Researcher: The target is the probable transcription repressor NiaR from Thermotoga maritima.

Target sequence: MHMKTVRQERLKSIVRILERSKEPVSGAQLAEELSVSRQVIVQDIAYLRSLGYNIVATPRGYVLAGGKSGVSRLVAVKHAPEEIKEELLCVVRNGGRIVDVIVEHPVYGEIRGIIDVSSEEEVLKFVNLMEMAKTEPLLTLSGGVHLHTIEAPDEETMERIMRELKKKGFLIEEG

Starting binder: MSEKERIERLMERIFGEEFREVMRKAEEQGGEMDPELRKEYEHAAGYIIYQAIWFPEILDEIFEQ

Folding the sequences together gives this model.
Amino acid sequence: MHMKTVRQERLKSIVRILERSKEPVSGAQLAEELSVSRQVIVQDIAYLRSLGYNIVATPRGYVLAGGKSGVSRLVAVKHAPEEIKEELLCVVRNGGRIVDVIVEHPVYGEIRGIIDVSSEEEVLKFVNLMEMAKTEPLLTLSGGVHLHTIEAPDEETMERIMRELKKKGFLIEEG
Amino acid sequence: MSEKERIERLMERIFGEEFREVMRKAEEQGGEMDPELRKEYEHAAGYIIYQAIWFPEILDEIFEQ
């Protein structure tokens, strides 16, 4: 029998339990299901967080929100500048995270800006910058085409995000 | 002038006092930013890149030789 360490298997089990659960899972529930002490679960959760898993402790238990081992997709979109807010909300309200924005420039190549928003509150903070910006004399538009790296906890969530982006008319289809 | 310095000048011009406050706090922290302050900085820079989708001339101030 080919086995990883007992801890590595336990860590995978914690992630799977949290991924499947529609409700927070208490440390006591994890300890019971995995036949370890509550203290071992606390240490395992801390370790998973150090690896980049987004595990949130709530009064009712642990929740995995967006986790490191989710799915990631490079998504091409097109829209007007006033539609930034609706675009970002569409993604985060459906359980996604927008990592970045990527612009392809004919002279400077691919240019990446960090966005890193995964909640409505974070989106609103980001778009509030538009109200703080000073007036600039800007030339009129080309394109509106850009890319985002989008993360989601699983493929079902990613497909929902893609359907909603398509429904709103933001998604660029291969034509 | 480095691309970082150029984008910071642009952020200051576009966002004014709010961006100067971000940089002032960073100096108080010895040039290292706590996570929330770093996110404010990255959002300001990311917003400028977002605007370049429609206003590509803004990138000349950052990347032009």
């Amino acid at each position: 029998m080919h086995m990883k360490t007992v801890r590595q298997e336990r860590l995978k089990s914690i992630v799977r339990i949290l991924e499947r659960s529609k409700e927070p899972v208490s440390g006591a529930q994890l300890a019971e299901e995995l036949s370890v002490s509550r203290q071992v679960i606390v240490q395992d959760i801390a370790y998973l967080r150090s690896l980049g898993y987004n595990i949130v402790a709530t009064p009712r238990g642990y929740v995995l929100a967006g986790g490191k081992s989710g799915v990631s997709r490079l998504v091409a979109v097109k829209h007007a500048p006033e539609e930034i807010k609706e675009e970002l909300l569409c993604v985060v309200r459906n359980g996604g995270r927008i990592v970045d924005v990527i612009v392809e420039h004919p002279v400077y190549g691919e240019i990446r800006g960090i966005i890193d928003v995964s909640s409505e509150e974070e989106v609103l903070k980001f778009v509030n910058l538009m109200e703080m910006a000073k007036t600039e004399p800007l030339l009129t538009l080309s394109g509106g085409v850009h890319l985002h790296t989008i993360e989601a906890p699983d493929e079902e969530t990613m497909e929902r995000i893609m359907r909603e982006l398509k429904k709103k008319g933001f998604l660029i289809e291969e034509g | 002038m480095s691309e970082k310095e150029r984008i910071e000048r642009l952020m200051e011009r576009i966002f004014g006092e709010e961006f100067r406050e971000v940089m002032r706090k960073a100096e108080e922290q010895g040039g290292e930013m706590d996570p929330e302050l770093r996110k404010e900085y990255e959002h300001a820079a990311g917003y400028i890149i977002y605007q370049a989708i429609w206003f590509p001339e803004i990138l000349d101030e950052i990347f032009e030789q």

Modeller: All structures and effects on binding here are computed, so they are plausible guesses rather than measurements.

Researcher: The first trial is I14W/F15G/W54M. In binder helix 1, Ile14 and Phe15 have no steady target contact. Trp54, in helix 3, hydrogen-bonds to the backbone of target His79 and lies against Ala80, Pro81, Ile84 and Gly144. Which way, if any, does binding move?

Modeller: Sharply downward, in the prediction. No reliable pose emerges, so contacts cannot show which replacement is responsible.

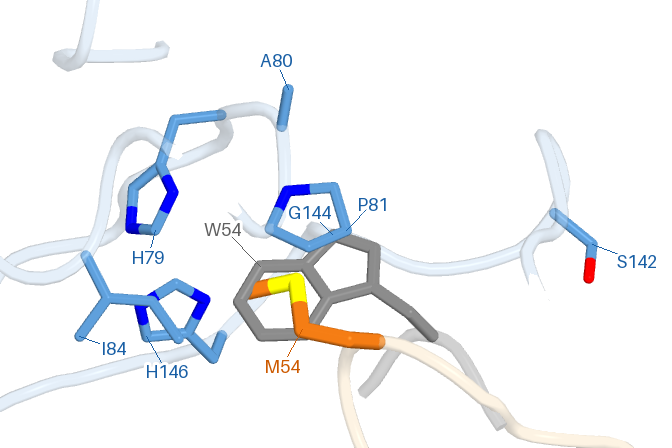
W54M near target His79, Pro81 and Ile84, with the old side chain gray, the new one orange and target residues blue. Dashes in these pictures mark polar contacts in a single prediction; only those that persist from model to model count as bonds in the text.

Researcher: I14R/W54F/F63L changes two of the same positions, plus Phe63 in helix 4, which touches target Tyr108 and Ile111. What's the effect?

Modeller: Strongly negative, as modelled, with no dependable pose. Shrinking two aromatic side chains may remove too much hydrophobic contact.

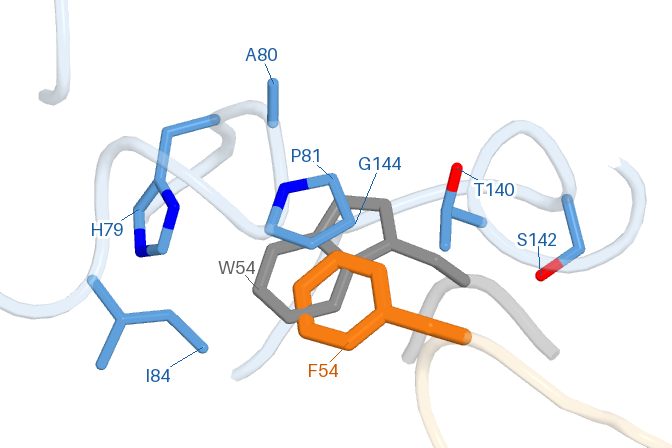
W54F beside target His79, Pro81 and Ile84.

Researcher: I14Y/K39R pairs position 14 with helix 3's Lys39, which forms salt bridges with target Asp116 and Glu122 and hydrogen-bonds to the Asp116 backbone. Does this make a better binder?

Modeller: No, a worse one is predicted. Its placement is too uncertain to explain why.

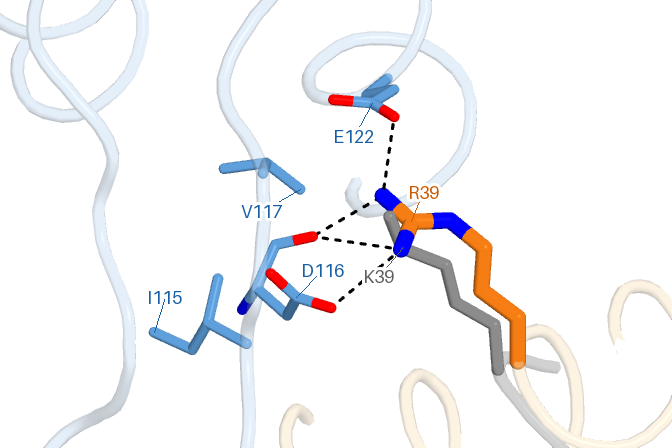
K39R beside target Asp116 and Glu122.

Researcher: In K39R/Y47A, the second replacement removes a helix 3 ring resting on target Phe126 and Met130. Tell me whether the pair affects binding.

Modeller: It seems to: predicted binding improves slightly, making this the running best. Arg39 keeps lysine's interactions, and Ala47 still touches both partners. Binder Tyr50 and Gln51 gain contacts with target Met130, perhaps because alanine leaves more room.

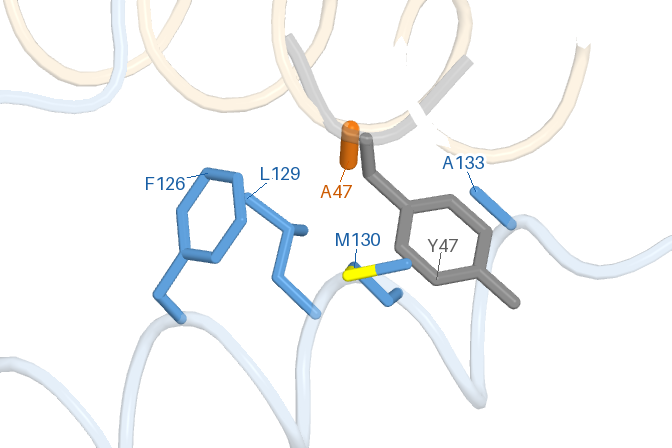
Y47A beside target Phe126 and Met130.

Researcher: Next is Q51M/W54Y/F55N. Binder Gln51 hydrogen-bonds to the backbone of target Met130, Trp54 occupies the target's Pro81 patch, and Phe55, in the following loop, touches target Pro137. Does binding move, and which way?

Modeller: Upward, by prediction, and all three are carried forward. Met51 lies along target Met130, Ala133 and Lys134, Tyr54 hydrogen-bonds to target His79, and Asn55 to target Thr135. Helix 1 also gains contact with target Leu129, Met132 and Ala133. Wider nonpolar coverage may help, though no replacement is isolated.

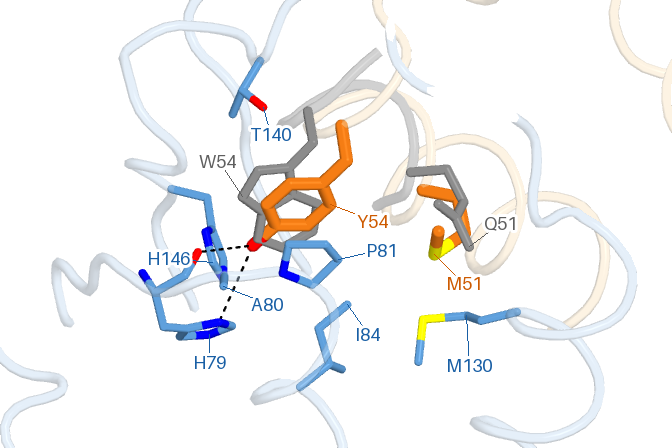
W54Y and Q51M with target His79, Pro81 and Met130.

Researcher: Consider H43K/I49P/Y54L, all in helix 3. His43 hydrogen-bonds to the target backbone at Ile115 and Asp116, Ile49 covers target Ile111 and Gly113, and Tyr54 holds target His79. What's the effect?

Modeller: The prediction is strongly negative, without a trustworthy pose. Proline may disrupt the main binding helix, and leucine cannot make tyrosine's side-chain hydrogen bonds.

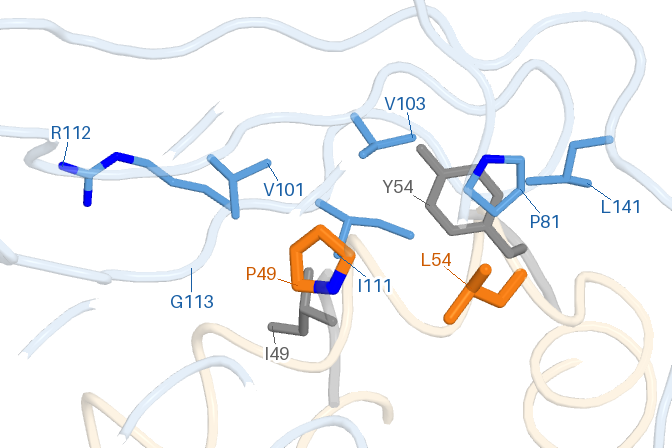
Y54L and I49P with target Pro81, Ile111 and Gly113.

Researcher: In E42L/A44I/E57L, helix 3's Glu42 rests on target Ile114 and its Ala44 grazes target Leu129, while helix 4's Glu57 brushes target Leu138. Is this a better binder?

Modeller: No, it is predicted to be about the same, so the running best stands. Leu42 keeps its partner, Ile44 settles against target Leu129, and Leu57 has no steady contact. Binder Ala47 loses contacts, possibly offsetting any gain.

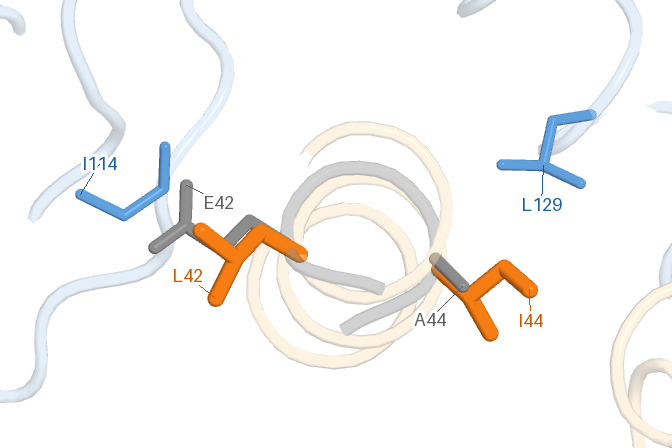
E42L and A44I with target Ile114 and Leu129.

Researcher: Take G46N/I53D/L59Q. In helix 3, Gly46 skims target Gly113 and Phe126, and Ile53 meets target Val103, Gly144 and His146. Helix 4's Leu59 touches target His105, Tyr108 and Ile111. Tell me whether binding changes.

Modeller: It seems to: modelled binding weakens greatly, and no clear pose remains. These polar side chains probably cost too much to bury against largely nonpolar surfaces.

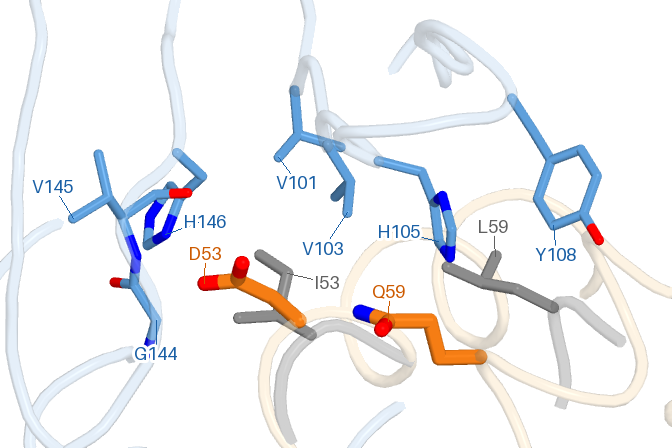
I53D and L59Q with target Val103, Tyr108 and His146.

Researcher: E42N alone replaces the glutamate lying on target Ile114. In what direction, if any, does binding move?

Modeller: Upward, as computed, giving a new running best. Asn42 touches the same residue, so contacts don't explain the gain. Removing a charge near target Asp116 might help, although leucine also removes it, with no net benefit in its combination.

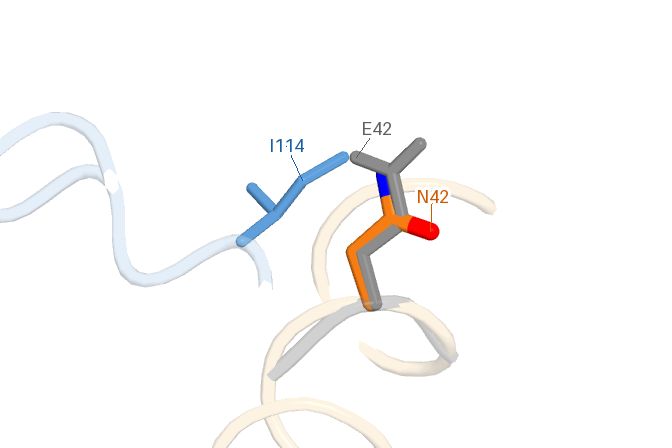
E42N beside target Ile114.

Researcher: I49Q/Y54I changes the isoleucine over target Ile111 and Gly113 and the tyrosine bonded to target His79. What's the effect?

Modeller: Strongly negative, in the prediction. Gln49 hydrogen-bonds to the backbone of target Arg112 but leaves Ile111. Ile54 loses target His79, and binder Tyr50 loses its bond to target Glu87. The new backbone bonds apparently cannot compensate.

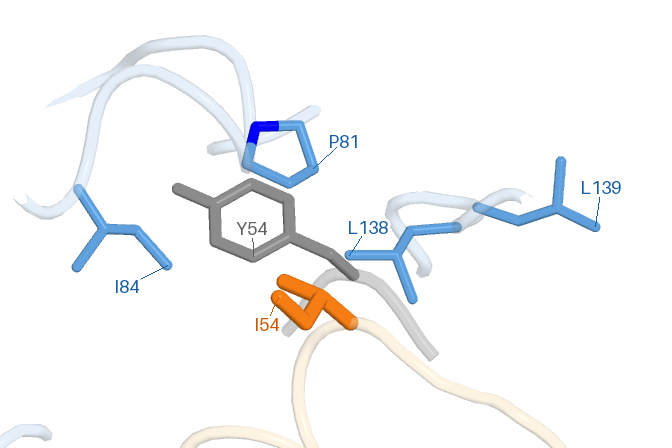
Y54I near target Pro81 and Leu138, with the old binder laid onto the new pose.

Researcher: G46A/I53A/Y54W alters the glycine skimming target Phe126, the isoleucine on target Val103, Gly144 and His146, and that same tyrosine. Does it make a better binder?

Modeller: Yes, it is predicted to, and it becomes the running best. Ala46 sits against target Gly113 and Phe126, Ala53 makes a backbone hydrogen bond with target Gly144, and Trp54 spans from target His79 to His146. A small residue at 53 may let the larger ring settle, but the credit cannot be divided.

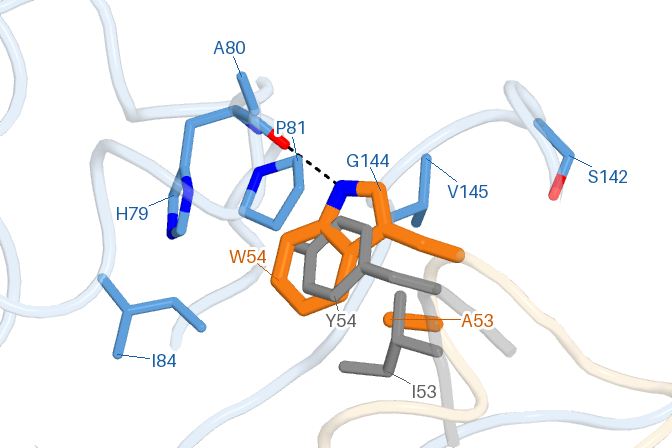
Y54W and I53A with target His79, Pro81 and Gly144.

Researcher: W54M/N55F/F63L replaces that tryptophan, the loop asparagine now touching target Leu138, and the phenylalanine on target Tyr108 and Ile111. Tell me whether it matters.

Modeller: It seems to: predicted binding weakens. Met54 loses target His79 and His146, while Leu63 trades target Tyr108 for His105. Phe55 reaches target Leu139 and Leu141, probably too little to repay the lost aromatic contacts.

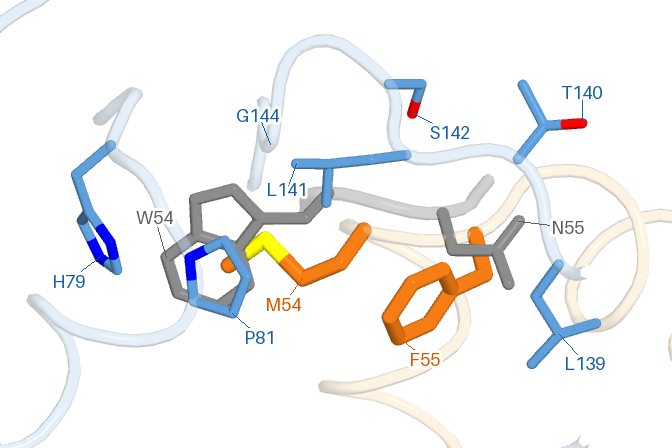
W54M and N55F near target Pro81, Leu139 and Leu141, with the old binder superposed on the new pose.

Researcher: In M51E/W54I/D60V, Met51 covers target Met130, Ala133 and Lys134, Trp54 bonds to target His79, and helix 4's Asp60 hydrogen-bonds to target Tyr108. Which way, if any, does binding go?

Modeller: Far downward, as modelled. Glu51 hydrogen-bonds to target Thr135 but leaves Met130, Ile54 loses target His79, and Val60 has no steady partner. Losses at separate patches probably add up.

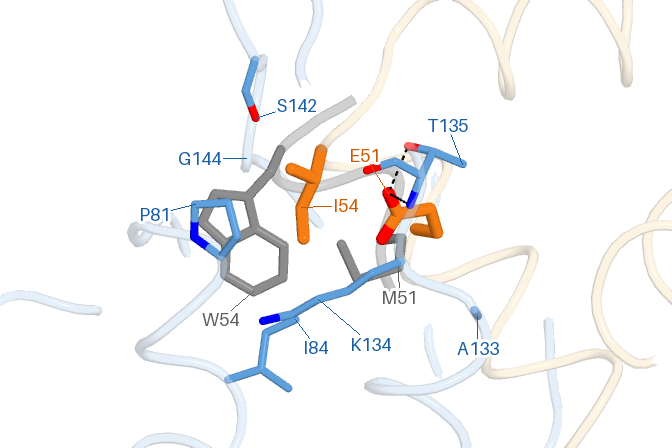
W54I and M51E near target Pro81 and Thr135, with the old binder superposed on the new pose.

Researcher: H43K replaces a histidine that touches target Ile115 and Phe126 and hydrogen-bonds to the Ile115 backbone. What's the effect?

Modeller: Neutral, by prediction, so His43 stays. Lys43 reproduces those contacts, suggesting that either side chain can supply the hydrogen bond and the packing.

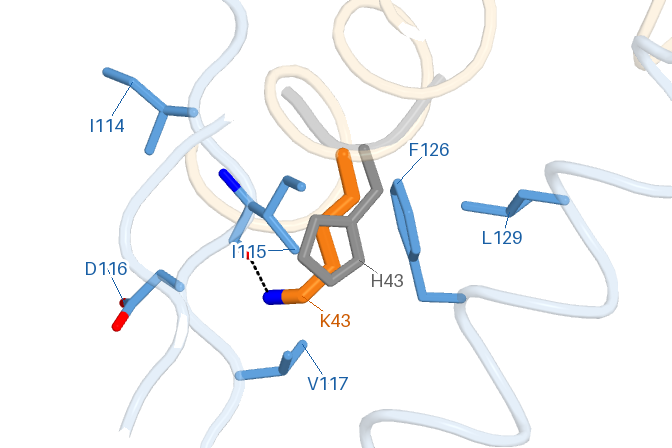
H43K beside target Ile115 and Phe126.

Researcher: A47V/W54E changes the alanine now touching target Leu129 and the tryptophan on the target's Pro81 patch. Is the binder better?

Modeller: No, a far worse one is expected. Val47 adds target Phe126 and Met130, and Glu54 bonds to the target backbone at Gly143 and Gly144. However, binder Tyr50 loses its bonds to target Glu87 and His146. A charge against nonpolar target Pro81 and Ile84 is a likely penalty.

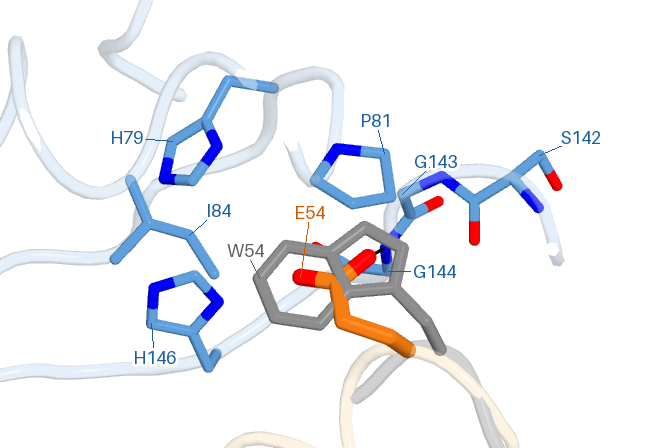
W54E with target Pro81, Ile84 and Gly144.

Researcher: N42Y/H43A/A52L lies within helix 3. Asn42 touches target Ile114, His43 bonds to target Ile115, and Ala52 just reaches target Val103. Tell me whether binding is affected.

Modeller: It seems so: computed binding weakens greatly. Tyr42 keeps its partner, but Ala43 and Leu52 make only glancing contacts, and binder Arg39 loses its hold on target Asp116. Unlike lysine, alanine cannot replace histidine's hydrogen bond, which may contribute.

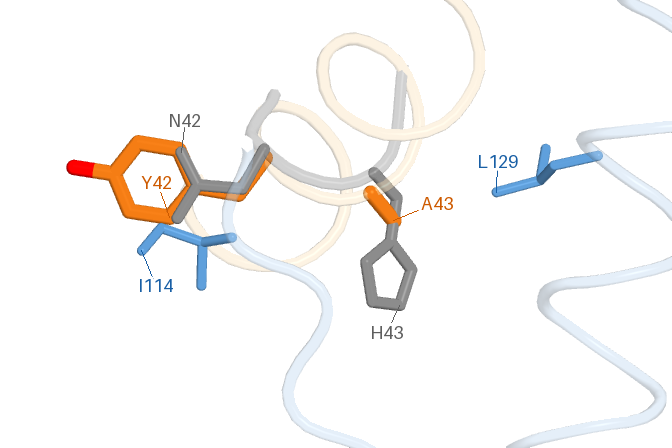
H43A and N42Y near target Ile114 and Leu129, with the old binder laid onto the new pose.

Researcher: A53I/W54I changes neighbours that both touch target Gly144 and His146. In what direction, if any, does binding move?

Modeller: Steeply downward, in the prediction. Ile53 reaches target Val103 but lacks the backbone bond to Gly144, and Ile54 loses target His79 and Ile84. Binder Tyr50 again loses hydrogen bonds. Since earlier running bests tolerate Ile53, the missing ring is the likelier cause.

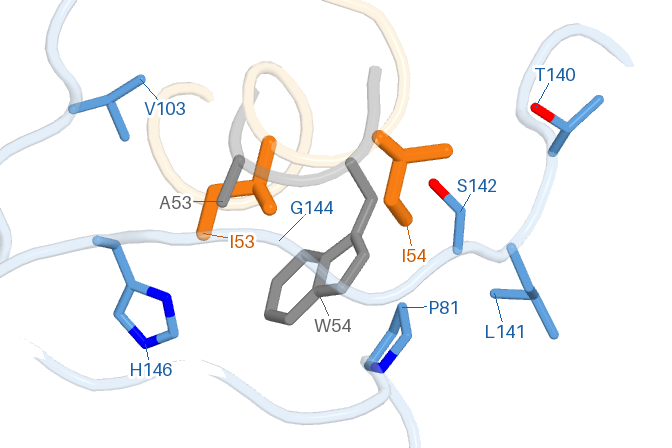
W54I and A53I with target Pro81, Val103 and His146.

Researcher: In I14V/R39H/F63Y, Ile14 now touches target Ala133 and Glu136, Arg39 pairs with target Asp116 and Glu122, and Phe63 covers target Tyr108 and Ile111. What's the effect?

Modeller: Roughly neutral, as predicted, and nothing is carried forward. His39 touches target Asp116 without either salt bridge, Val14 adds a backbone bond with target Lys134, and Tyr63 keeps both partners. The bridges may be dispensable, or their loss may be offset.

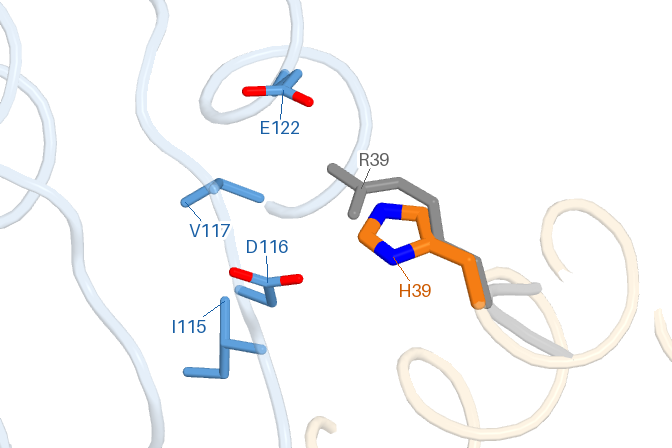
R39H beside target Asp116 and Glu122.

Researcher: Which design is best overall?

Modeller: The one carrying K39R/E42N/G46A/Y47A/Q51M/I53A/F55N. It is predicted to bind far better than the start, with a confidently modelled interface.

Final binder: MSEKERIERLMERIFGEEFREVMRKAEEQGGEMDPELRREYNHAAAAIIYMAAWNPEILDEIFEQ

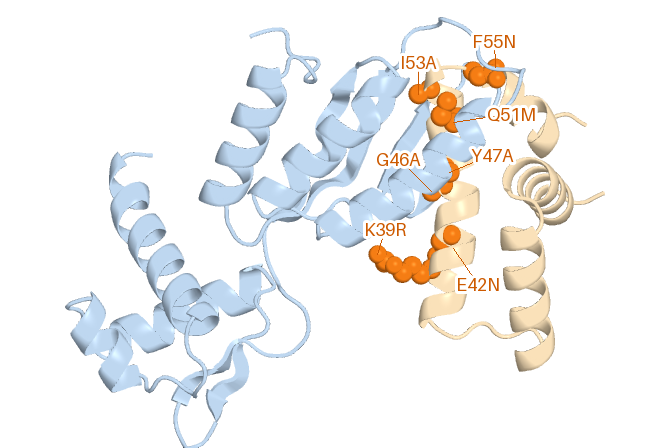
The final complex, with the target pale blue, the binder pale orange and side chains that differ from the start as orange spheres.

Researcher: What does this target want from a binder?

Modeller: The predictions favor an interface carried by binder helix 3. Position 54 suits an aromatic hydrogen-bond donor, tryptophan or tyrosine, that reaches the backbone of target His79. Tyr50, never varied, nestles among hydrophobic residues and bonds to target Glu87, His146 and His148.

Around these, the favored binder has asparagine at 42 and histidine or lysine at 43. Alanines at 46, 47 and 53, methionine at 51, asparagine at 55 and arginine at 39 are supported only in combinations. Hydrophobic Ile49, Leu59 and Phe63 cover the target's Tyr108 and Ile111 region, while Ile14 and Phe15 meet the area around target Ala133.

Above all, the predictions argue against aliphatic or acidic residues at binder position 54. Proline within helix 3, polar residues at 49, 53 or 59, and alanine at 43 also look risky, though each appears only alongside other replacements.